# Mutating an antibody Fv against a DUF4160 domain-containing protein

The target was a DUF4160 domain-containing protein, of which the sequence here may be a single domain. Its site was a largely helical surface with an adjoining loop, where acidic side chains surrounded hydrophobic patches.

Target sequence: MPVVLRVNGYKFWFYEADVNGPPHVHVGREGKEAKFWLDPIREARAGRFKSFELSDIKRIIEDNHAFLLAAWESEKSKHVNS

Starting Fv: VH: QVQLKESGPGLVAPSQSLSITCTVSGFSLTDYSVNWVRQPPGKGLEWLGMITLSGRTNYNSALKSRLSISKDNSKSQVFLKMNSLHTDDTARYYCARDYRSIIMYWGQGTTLTVSS VL: DIQMTQSPASLSASVGETVTITCRASGNIGNVLAWYQQKQGKSPQLLVYYVSNLADGVPSRFSGSGSGTQYSLKINSLQPEDFGSYYCQHGFTNPRTFGGGTKLEIK

Here is the predicted structure of the unmutated complex.
Amino acid sequence: MPVVLRVNGYKFWFYEADVNGPPHVHVGREGKEAKFWLDPIREARAGRFKSFELSDIKRIIEDNHAFLLAAWESEKSKHVNS
Amino acid sequence: QVQLKESGPGLVAPSQSLSITCTVSGFSLTDYSVNWVRQPPGKGLEWLGMITLSGRTNYNSALKSRLSISKDNSKSQVFLKMNSLHTDDTARYYCARDYRSIIMYWGQGTTLTVSS
Amino acid sequence: DIQMTQSPASLSASVGETVTITCRASGNIGNVLAWYQQKQGKSPQLLVYYVSNLADGVPSRFSGSGSGTQYSLKINSLQPEDFGSYYCQHGFTNPRTFGGGTKLEIK
Repeated sequence: MPVVLRVNGYKFWFYEADVNGPPHVHVGREGKEAKFWLDPIREARAGRFKSFELSDIKRIIEDNHAFLLAAWESEKSKHVNS
Repeated sequence: QVQLKESGPGLVAPSQSLSITCTVSGFSLTDYSVNWVRQPPGKGLEWLGMITLSGRTNYNSALKSRLSISKDNSKSQVFLKMNSLHTDDTARYYCARDYRSIIMYWGQGTTLTVSS
Repeated sequence: DIQMTQSPASLSASVGETVTITCRASGNIGNVLAWYQQKQGKSPQLLVYYVSNLADGVPSRFSGSGSGTQYSLKINSLQPEDFGSYYCQHGFTNPRTFGGGTKLEIK
């Protein structure tokens, strides 16, 4: 899936296959990957990121929350009819 | 189940400070952002600012120098402080919680009158 | 900051008519747009979120549409309980802003 947001080397994206569940986003940097719920904003899977990296990721998500949710809704609408 | 209730002084003199408390229930302040919105009598809605789940704040650009928002997660309370009040600050003040970055859950509001 | 220009500022209509209220954003709002209804003396209530999704309990005679910088709220078959004020709002960036409002009066 294409990257929807890039901040401080972190890449954020969605997987097509899981758009029927609660809104969430995947985030990666330097071979590490985590998952965060978007409603509420909460770590779902830390991956190999350290605590300070997860705090940074959470802050980036908070600052871009509306954008990420809008991107999620756009991706969801592509798959509601399948 | 989600509820917000504002409590404030009602009447304040010009040049004084406003403090309003928003008490919430049915959700945790560590999970959701809370907004403050005001409405002068007979006029439209004006967004004042917000406090995020992690405690970061954003303010209306025109009012930023006079506003302070804080919270106490353990008491389920959000606080609005506004300094240097003028009669133009007379309004109904609301706290409101986000749902997916949209303001959805509103308190009943509390009226502030700024008058001598 | 993104401004929301709402029109008309006031509107008179009869029961059974169809009315349309519009909002124009001064910049990209990513379709993070909501519509609120406010009845006299009450708190605002969410009608529509993300342009076109009806909030729970909102009658299907309400519909939202738009994209980019142009957005509309349509009320089909206007009912007496639809009297009140309507506001659009974007939540895309801070500061969030409301439109100036539309007062809907029944003829």

Binder residues are marked HC (heavy chain) or LC (light chain), and unmarked residues belong to the target. Numbering is sequential along each chain. All structures and binding outcomes here are predictions, with no experimental measurements behind them.

## Step 1: HC Y32→W and HC R100→Y

If tested, HC Y32→W with HC R100→Y was expected to come out far behind the parent sequence, meaning the best design so far. HC Y32 had rested on P40, while HC R100 lay against P23, D39 and L69 and formed salt bridges with D39 and E73. The variant could not be placed reliably. Tyrosine cannot replace those charge pairs, a plausible cost, though the bulkier tryptophan may also have hurt.

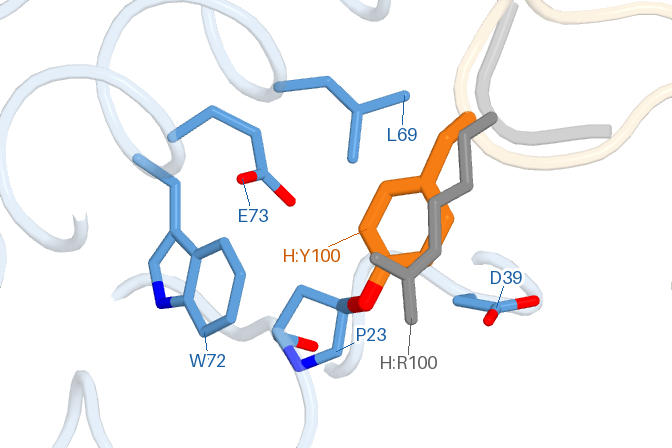
HC R100→Y is shown near P23, D39, L69 and E73, with the old side chain gray, the new one orange and target residues blue. Only one of the repeated predictions is pictured each time, with dashes for its possible hydrogen bonds; the discussion ignores those that don't recur across predictions.

## Step 2: HC D31→A and LC Y50→A

Placed in the parent sequence, HC D31→A and LC Y50→A shifted predicted binding unfavorably. HC D31 had touched P40 and paired with R42, and LC Y50 had covered L69 and E73. No dependable pose emerged, but alanine offers neither the charge nor the reach those contacts probably required.

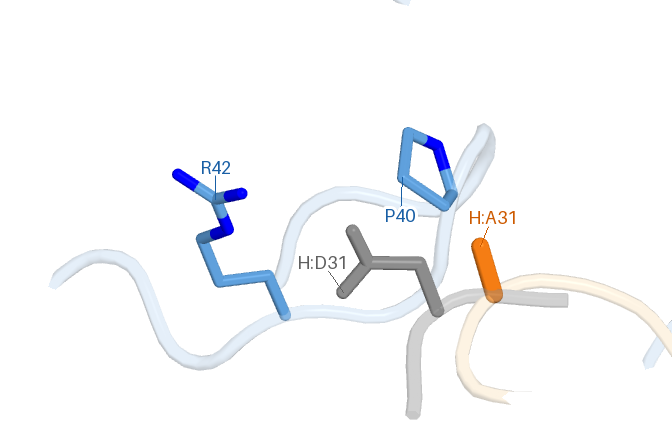
HC D31→A is shown beside target P40 and R42.

## Step 3: HC L53→E and HC Y99→D

The computed verdict on HC L53→E with HC Y99→D was strongly detrimental. HC L53 had nestled against I41 and E62, and HC Y99 had grazed D39. The new geometry was uncertain, but both mutations put acids at positions near target acids, suggesting repulsion.

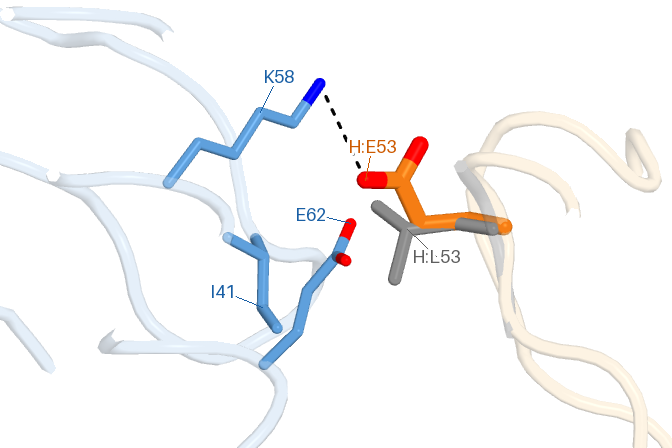
HC L53→E is shown with target I41, K58 and E62.

## Step 4: HC L53→I and HC S101→R

The variant with HC L53→I and HC S101→R was predicted to bind much more loosely than the parent sequence. It gave no trustworthy pose. HC S101 had sat against A66, where arginine may have lacked room, and isoleucine's different branching may have fitted I41 and E62 less well than leucine.

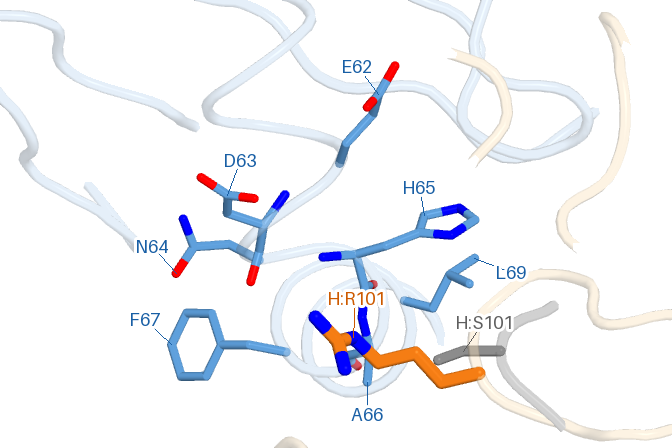
HC S101→R is laid onto the earlier design's pose, near target H65, A66 and L69.

## Step 5: HC L53→N and LC V32→R

Relative to the parent sequence, HC L53→N and LC V32→R made the modelled interaction much weaker. The leucine had met I41 and E62, and the valine had met A66. Their replacements could not be located with confidence, but polar groups are costly to bury and probably suited these partly hydrophobic spots poorly.

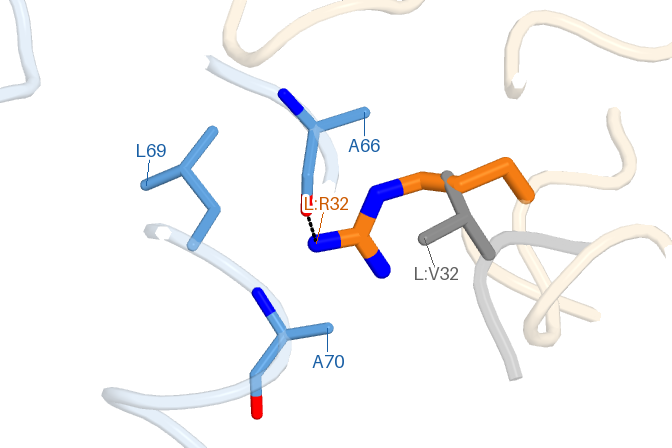
LC V32→R is shown with target A66, L69 and A70.

## Step 6: HC L53→F and LC N53→R

In a test, HC L53→F with LC N53→R would be expected to finish far ahead of the parent sequence. HC F53 kept leucine's contacts with I41 and E62 while offering a broader hydrophobic face. LC N53 had made no lasting contact, whereas LC R53 formed a salt bridge with E73 and lay along K76.

Fuller packing, the new charge pair or both could explain the gain. Both mutations were carried forward into the parent sequence.

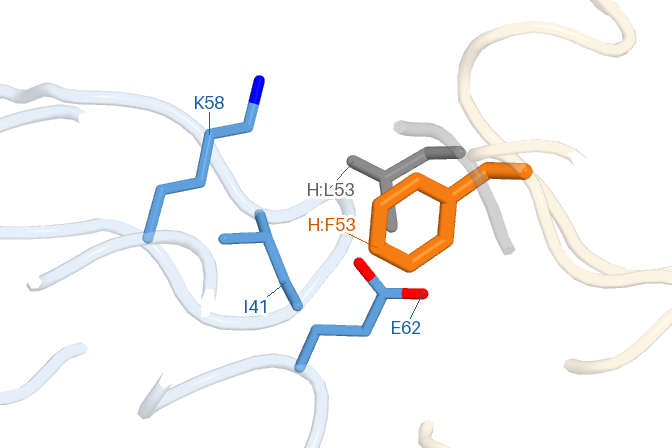
HC L53→F is shown beside target I41, K58 and E62.

## Step 7: HC S54→H and LC F92→Y

Introduced into the new parent sequence, HC S54→H and LC F92→Y shifted predicted binding sharply for the worse. HC S54 had hydrogen-bonded to E62, and LC F92 had leaned on F67. The variant's placement was unresolved. Histidine may have been too large to reproduce serine's bond, or tyrosine's hydroxyl may have disturbed a nonpolar contact.

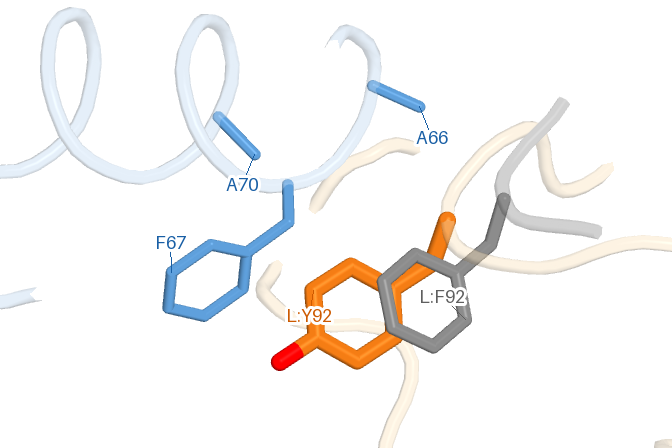
LC F92→Y is shown with target A66, F67 and A70.

## Step 8: HC T52→K and LC G91→Y

HC T52→K with LC G91→Y was judged detrimental to predicted binding. The lysine exchanged threonine's hydrogen bond to E62 for packing there and a salt bridge with D63. LC Y91 only skimmed A66, as glycine had.

Elsewhere, HC F53 reached K58 and HC S54 gained a backbone hydrogen bond with E62. However, HC R56 approached the like-charged R59, LC R53 left K76 and LC F92 left F67. These costs apparently outweighed the added contacts, so a new salt bridge is best judged alongside the whole interface.

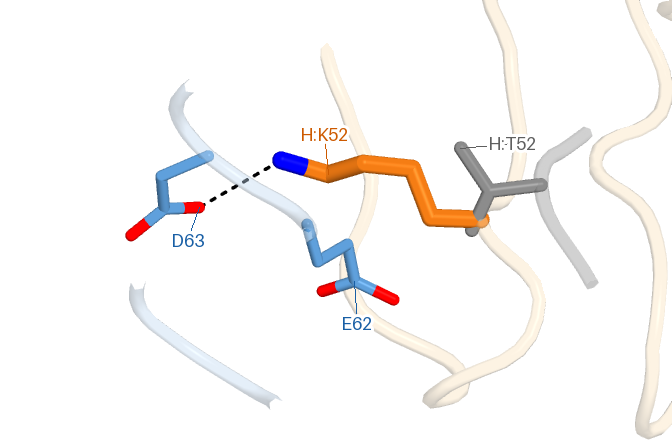
HC T52→K is shown near target E62 and D63.

## Step 9: HC R56→N and HC Y99→K

With HC R56→N and HC Y99→K, the prediction was a much looser binder than the parent sequence. HC R56 had formed salt bridges with E62 and D63, but asparagine scarcely reached D63. HC K99 met D39 more fully than tyrosine had, while LC Y50 lost contact with L69 and A70. Removing the positive charge beside the acidic pair was a likely contributor.

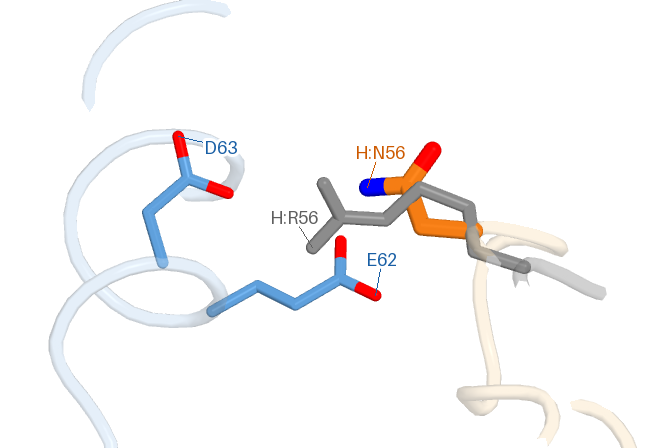
HC R56→N is shown with target E62 and D63.

## Step 10: HC R56→K and LC G30→L

Compared with the parent sequence, HC R56→K and LC G30→L made the predicted interaction stronger. Lysine kept the salt bridge with D63 and gave up the one with E62. Where LC G30 had merely brushed A70, leucine settled against F67. LC F92 also gained contact with A66, and LC Y50 lost its contact with A70.

Better coverage of the hydrophobic patch plausibly helped, although neither mutation was tried alone. Both joined the parent sequence.

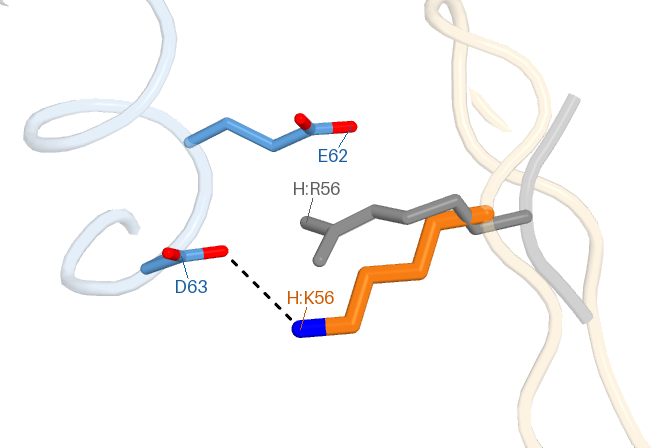
HC R56→K is shown beside target E62 and D63.

## Step 11: LC R53→Q and LC F92→M

If tested, LC R53→Q with LC F92→M was expected to come out about level with the parent sequence. Glutamine replaced the E73 salt bridge with a hydrogen bond, and methionine held F67 but not A66. HC S54 gained a backbone hydrogen bond with E62, while HC R100 drew near the like-charged K76. Each replacement kept a main partner, which may explain the tie. The parent sequence was retained.

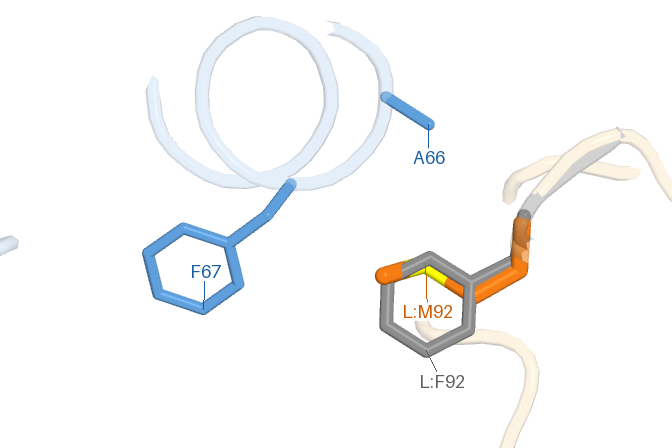
LC F92→M is shown with target A66 and F67.

## Step 12: HC Y32→I and HC S101→D

Placing HC Y32→I and HC S101→D in the parent sequence shifted modelled binding very unfavorably. Isoleucine kept only a trace of tyrosine's contact with P40. Aspartate retained A66 and added packing and a hydrogen bond with H65. Those gains did not explain the result, which may have reflected the lost ring or the cost of burying an acid against an acidic site.

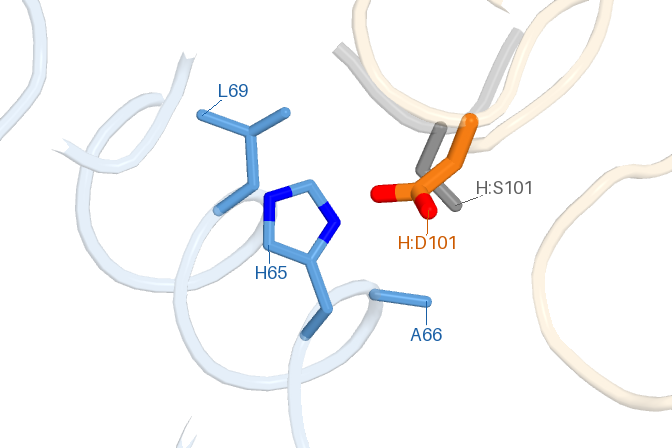
HC S101→D is shown near target H65, A66 and L69.

## Step 13: HC T52→S and HC Y99→F

The computed effect of HC T52→S with HC Y99→F was essentially inconsequential. Serine preserved the hydrogen bond to E62 without threonine's packing, phenylalanine stayed at the fringe of D39, and HC R100 gained a backbone hydrogen bond with D39. Threonine's methyl and tyrosine's hydroxyl thus seemed dispensable. Neither mutation was kept.

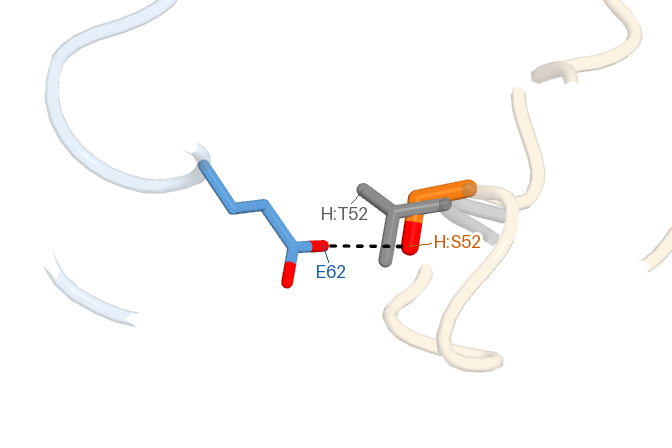
HC T52→S is shown beside target E62.

## Step 14: HC F53→T and HC Y99→W

The HC F53→T and HC Y99→W variant was predicted to bind more loosely than the parent sequence. Threonine traded the ring's packing against I41, K58 and E62 for a hydrogen bond to E62, while HC T52 lost its own bond there. Tryptophan turned a marginal contact with D39 into a hydrogen bond. The new polar contacts apparently did not repay the losses.

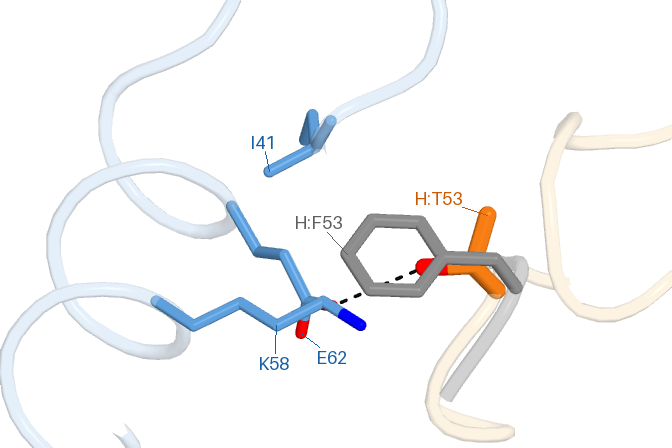
HC F53→T is shown with target I41, K58 and E62.

## Step 15: HC R100→H and LC Y50→H

Relative to the parent sequence, HC R100→H and LC Y50→H made the computed interaction far weaker. HC H100 still touched P23 and D39 and hydrogen-bonded to D39, but it lacked arginine's L69 contact and salt bridges with D39 and E73. LC H50 met E73 as tyrosine had. As in step 1, this suggested a need for arginine's length and charge, though neither step isolated it.

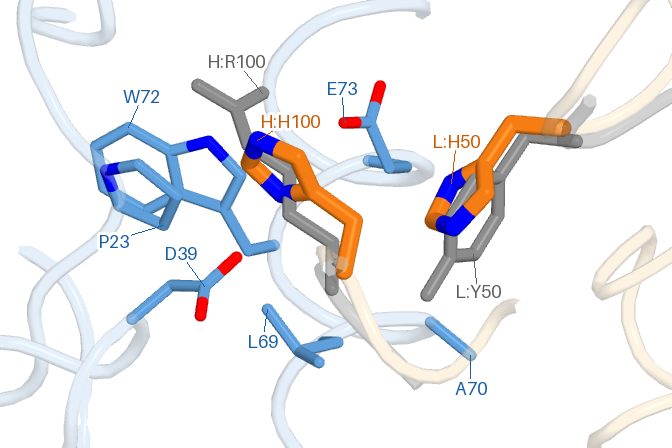
HC R100→H and LC Y50→H are shown with target P23, D39, L69 and E73.

## Step 16: HC Y32→V and LC L30→Y

A test of HC Y32→V with LC L30→Y would be expected to put it far behind the parent sequence. Valine lost the contact with P40 and found no stable substitute. LC Y30 gave up leucine's hold on F67 and only grazed A70. Lost packing on both chains probably accounted for the drop.

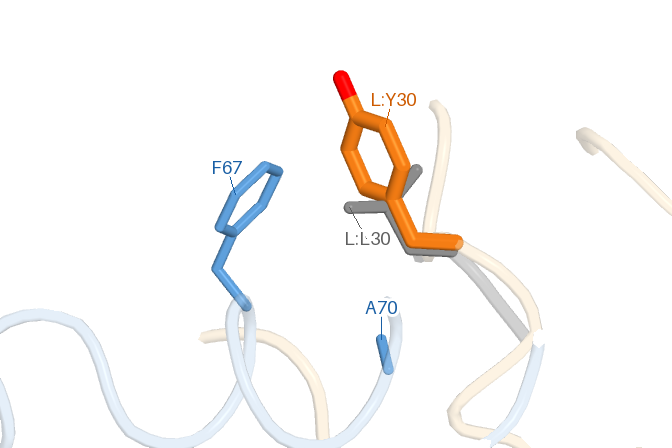
LC L30→Y is shown near target F67 and A70.

## Step 17: HC F53→L and HC K56→R

Applied to the parent sequence, HC F53→L and HC K56→R shifted predicted binding steeply downward. Both restored starting residues. Leucine kept I41 and E62 but lost K58, and arginine bridged to E62 as well as D63. The drop despite that extra bridge hinted that the ring's packing mattered, but the comparison supported HC F53 and HC K56 only as a pair.

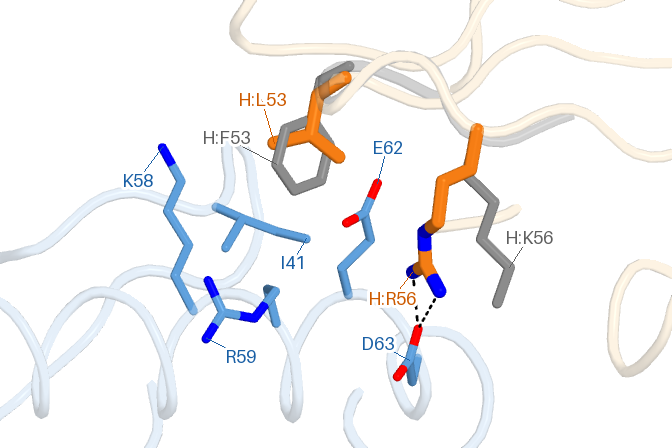
HC F53→L and HC K56→R are shown with target I41, K58, R59, E62 and D63.

## The resulting design

The best design was the one from step 10, carrying HC L53→F, HC R56→K, LC G30→L and LC N53→R. It was predicted to bind far better than the starting Fv, with moderate confidence in the modelled interface.

Final Fv: VH: QVQLKESGPGLVAPSQSLSITCTVSGFSLTDYSVNWVRQPPGKGLEWLGMITFSGKTNYNSALKSRLSISKDNSKSQVFLKMNSLHTDDTARYYCARDYRSIIMYWGQGTTLTVSS VL: DIQMTQSPASLSASVGETVTITCRASGNILNVLAWYQQKQGKSPQLLVYYVSRLADGVPSRFSGSGSGTQYSLKINSLQPEDFGSYYCQHGFTNPRTFGGGTKLEIK

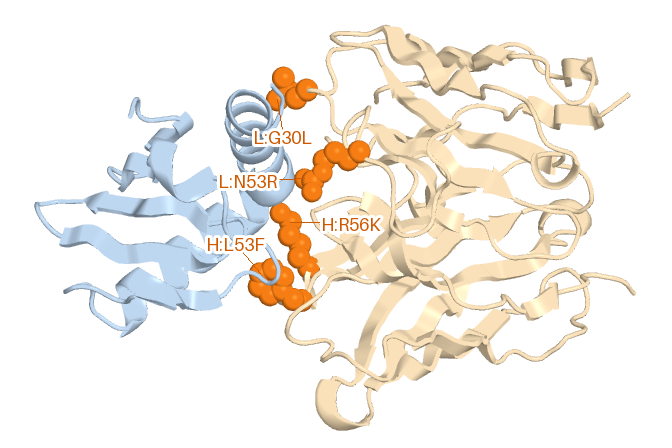
The final complex is shown with the target pale blue, the binder pale orange and the side chains that differ from the start as orange spheres.

## What this target wants from a binder

Because mutations came in pairs, preferences at single positions remain inferences. The predictions favored positive side chains facing the target's acids: arginine at HC 100 for D39 and E73, lysine at HC 56 for D63, and arginine at LC 53 for E73, where glutamine also seemed tolerable. Small hydroxyl side chains at HC 52 and HC 54 suited E62, and HC D31 complemented R42.

For packing, they favored phenylalanine at HC 53 against I41, K58 and E62, tyrosine at HC 32 on P40, and tyrosine at LC 50 on E73. F67 was best served by leucine at LC 30 with phenylalanine, or perhaps methionine, at LC 92.

They disfavored variants that removed the charge at HC 56 or HC 100, made HC 53 smaller or polar, replaced HC Y32, or put charged residues against A66 at HC 101 or LC 32. Extra hydrogen bonds or salt bridges generally did not rescue variants that gave up hydrophobic packing.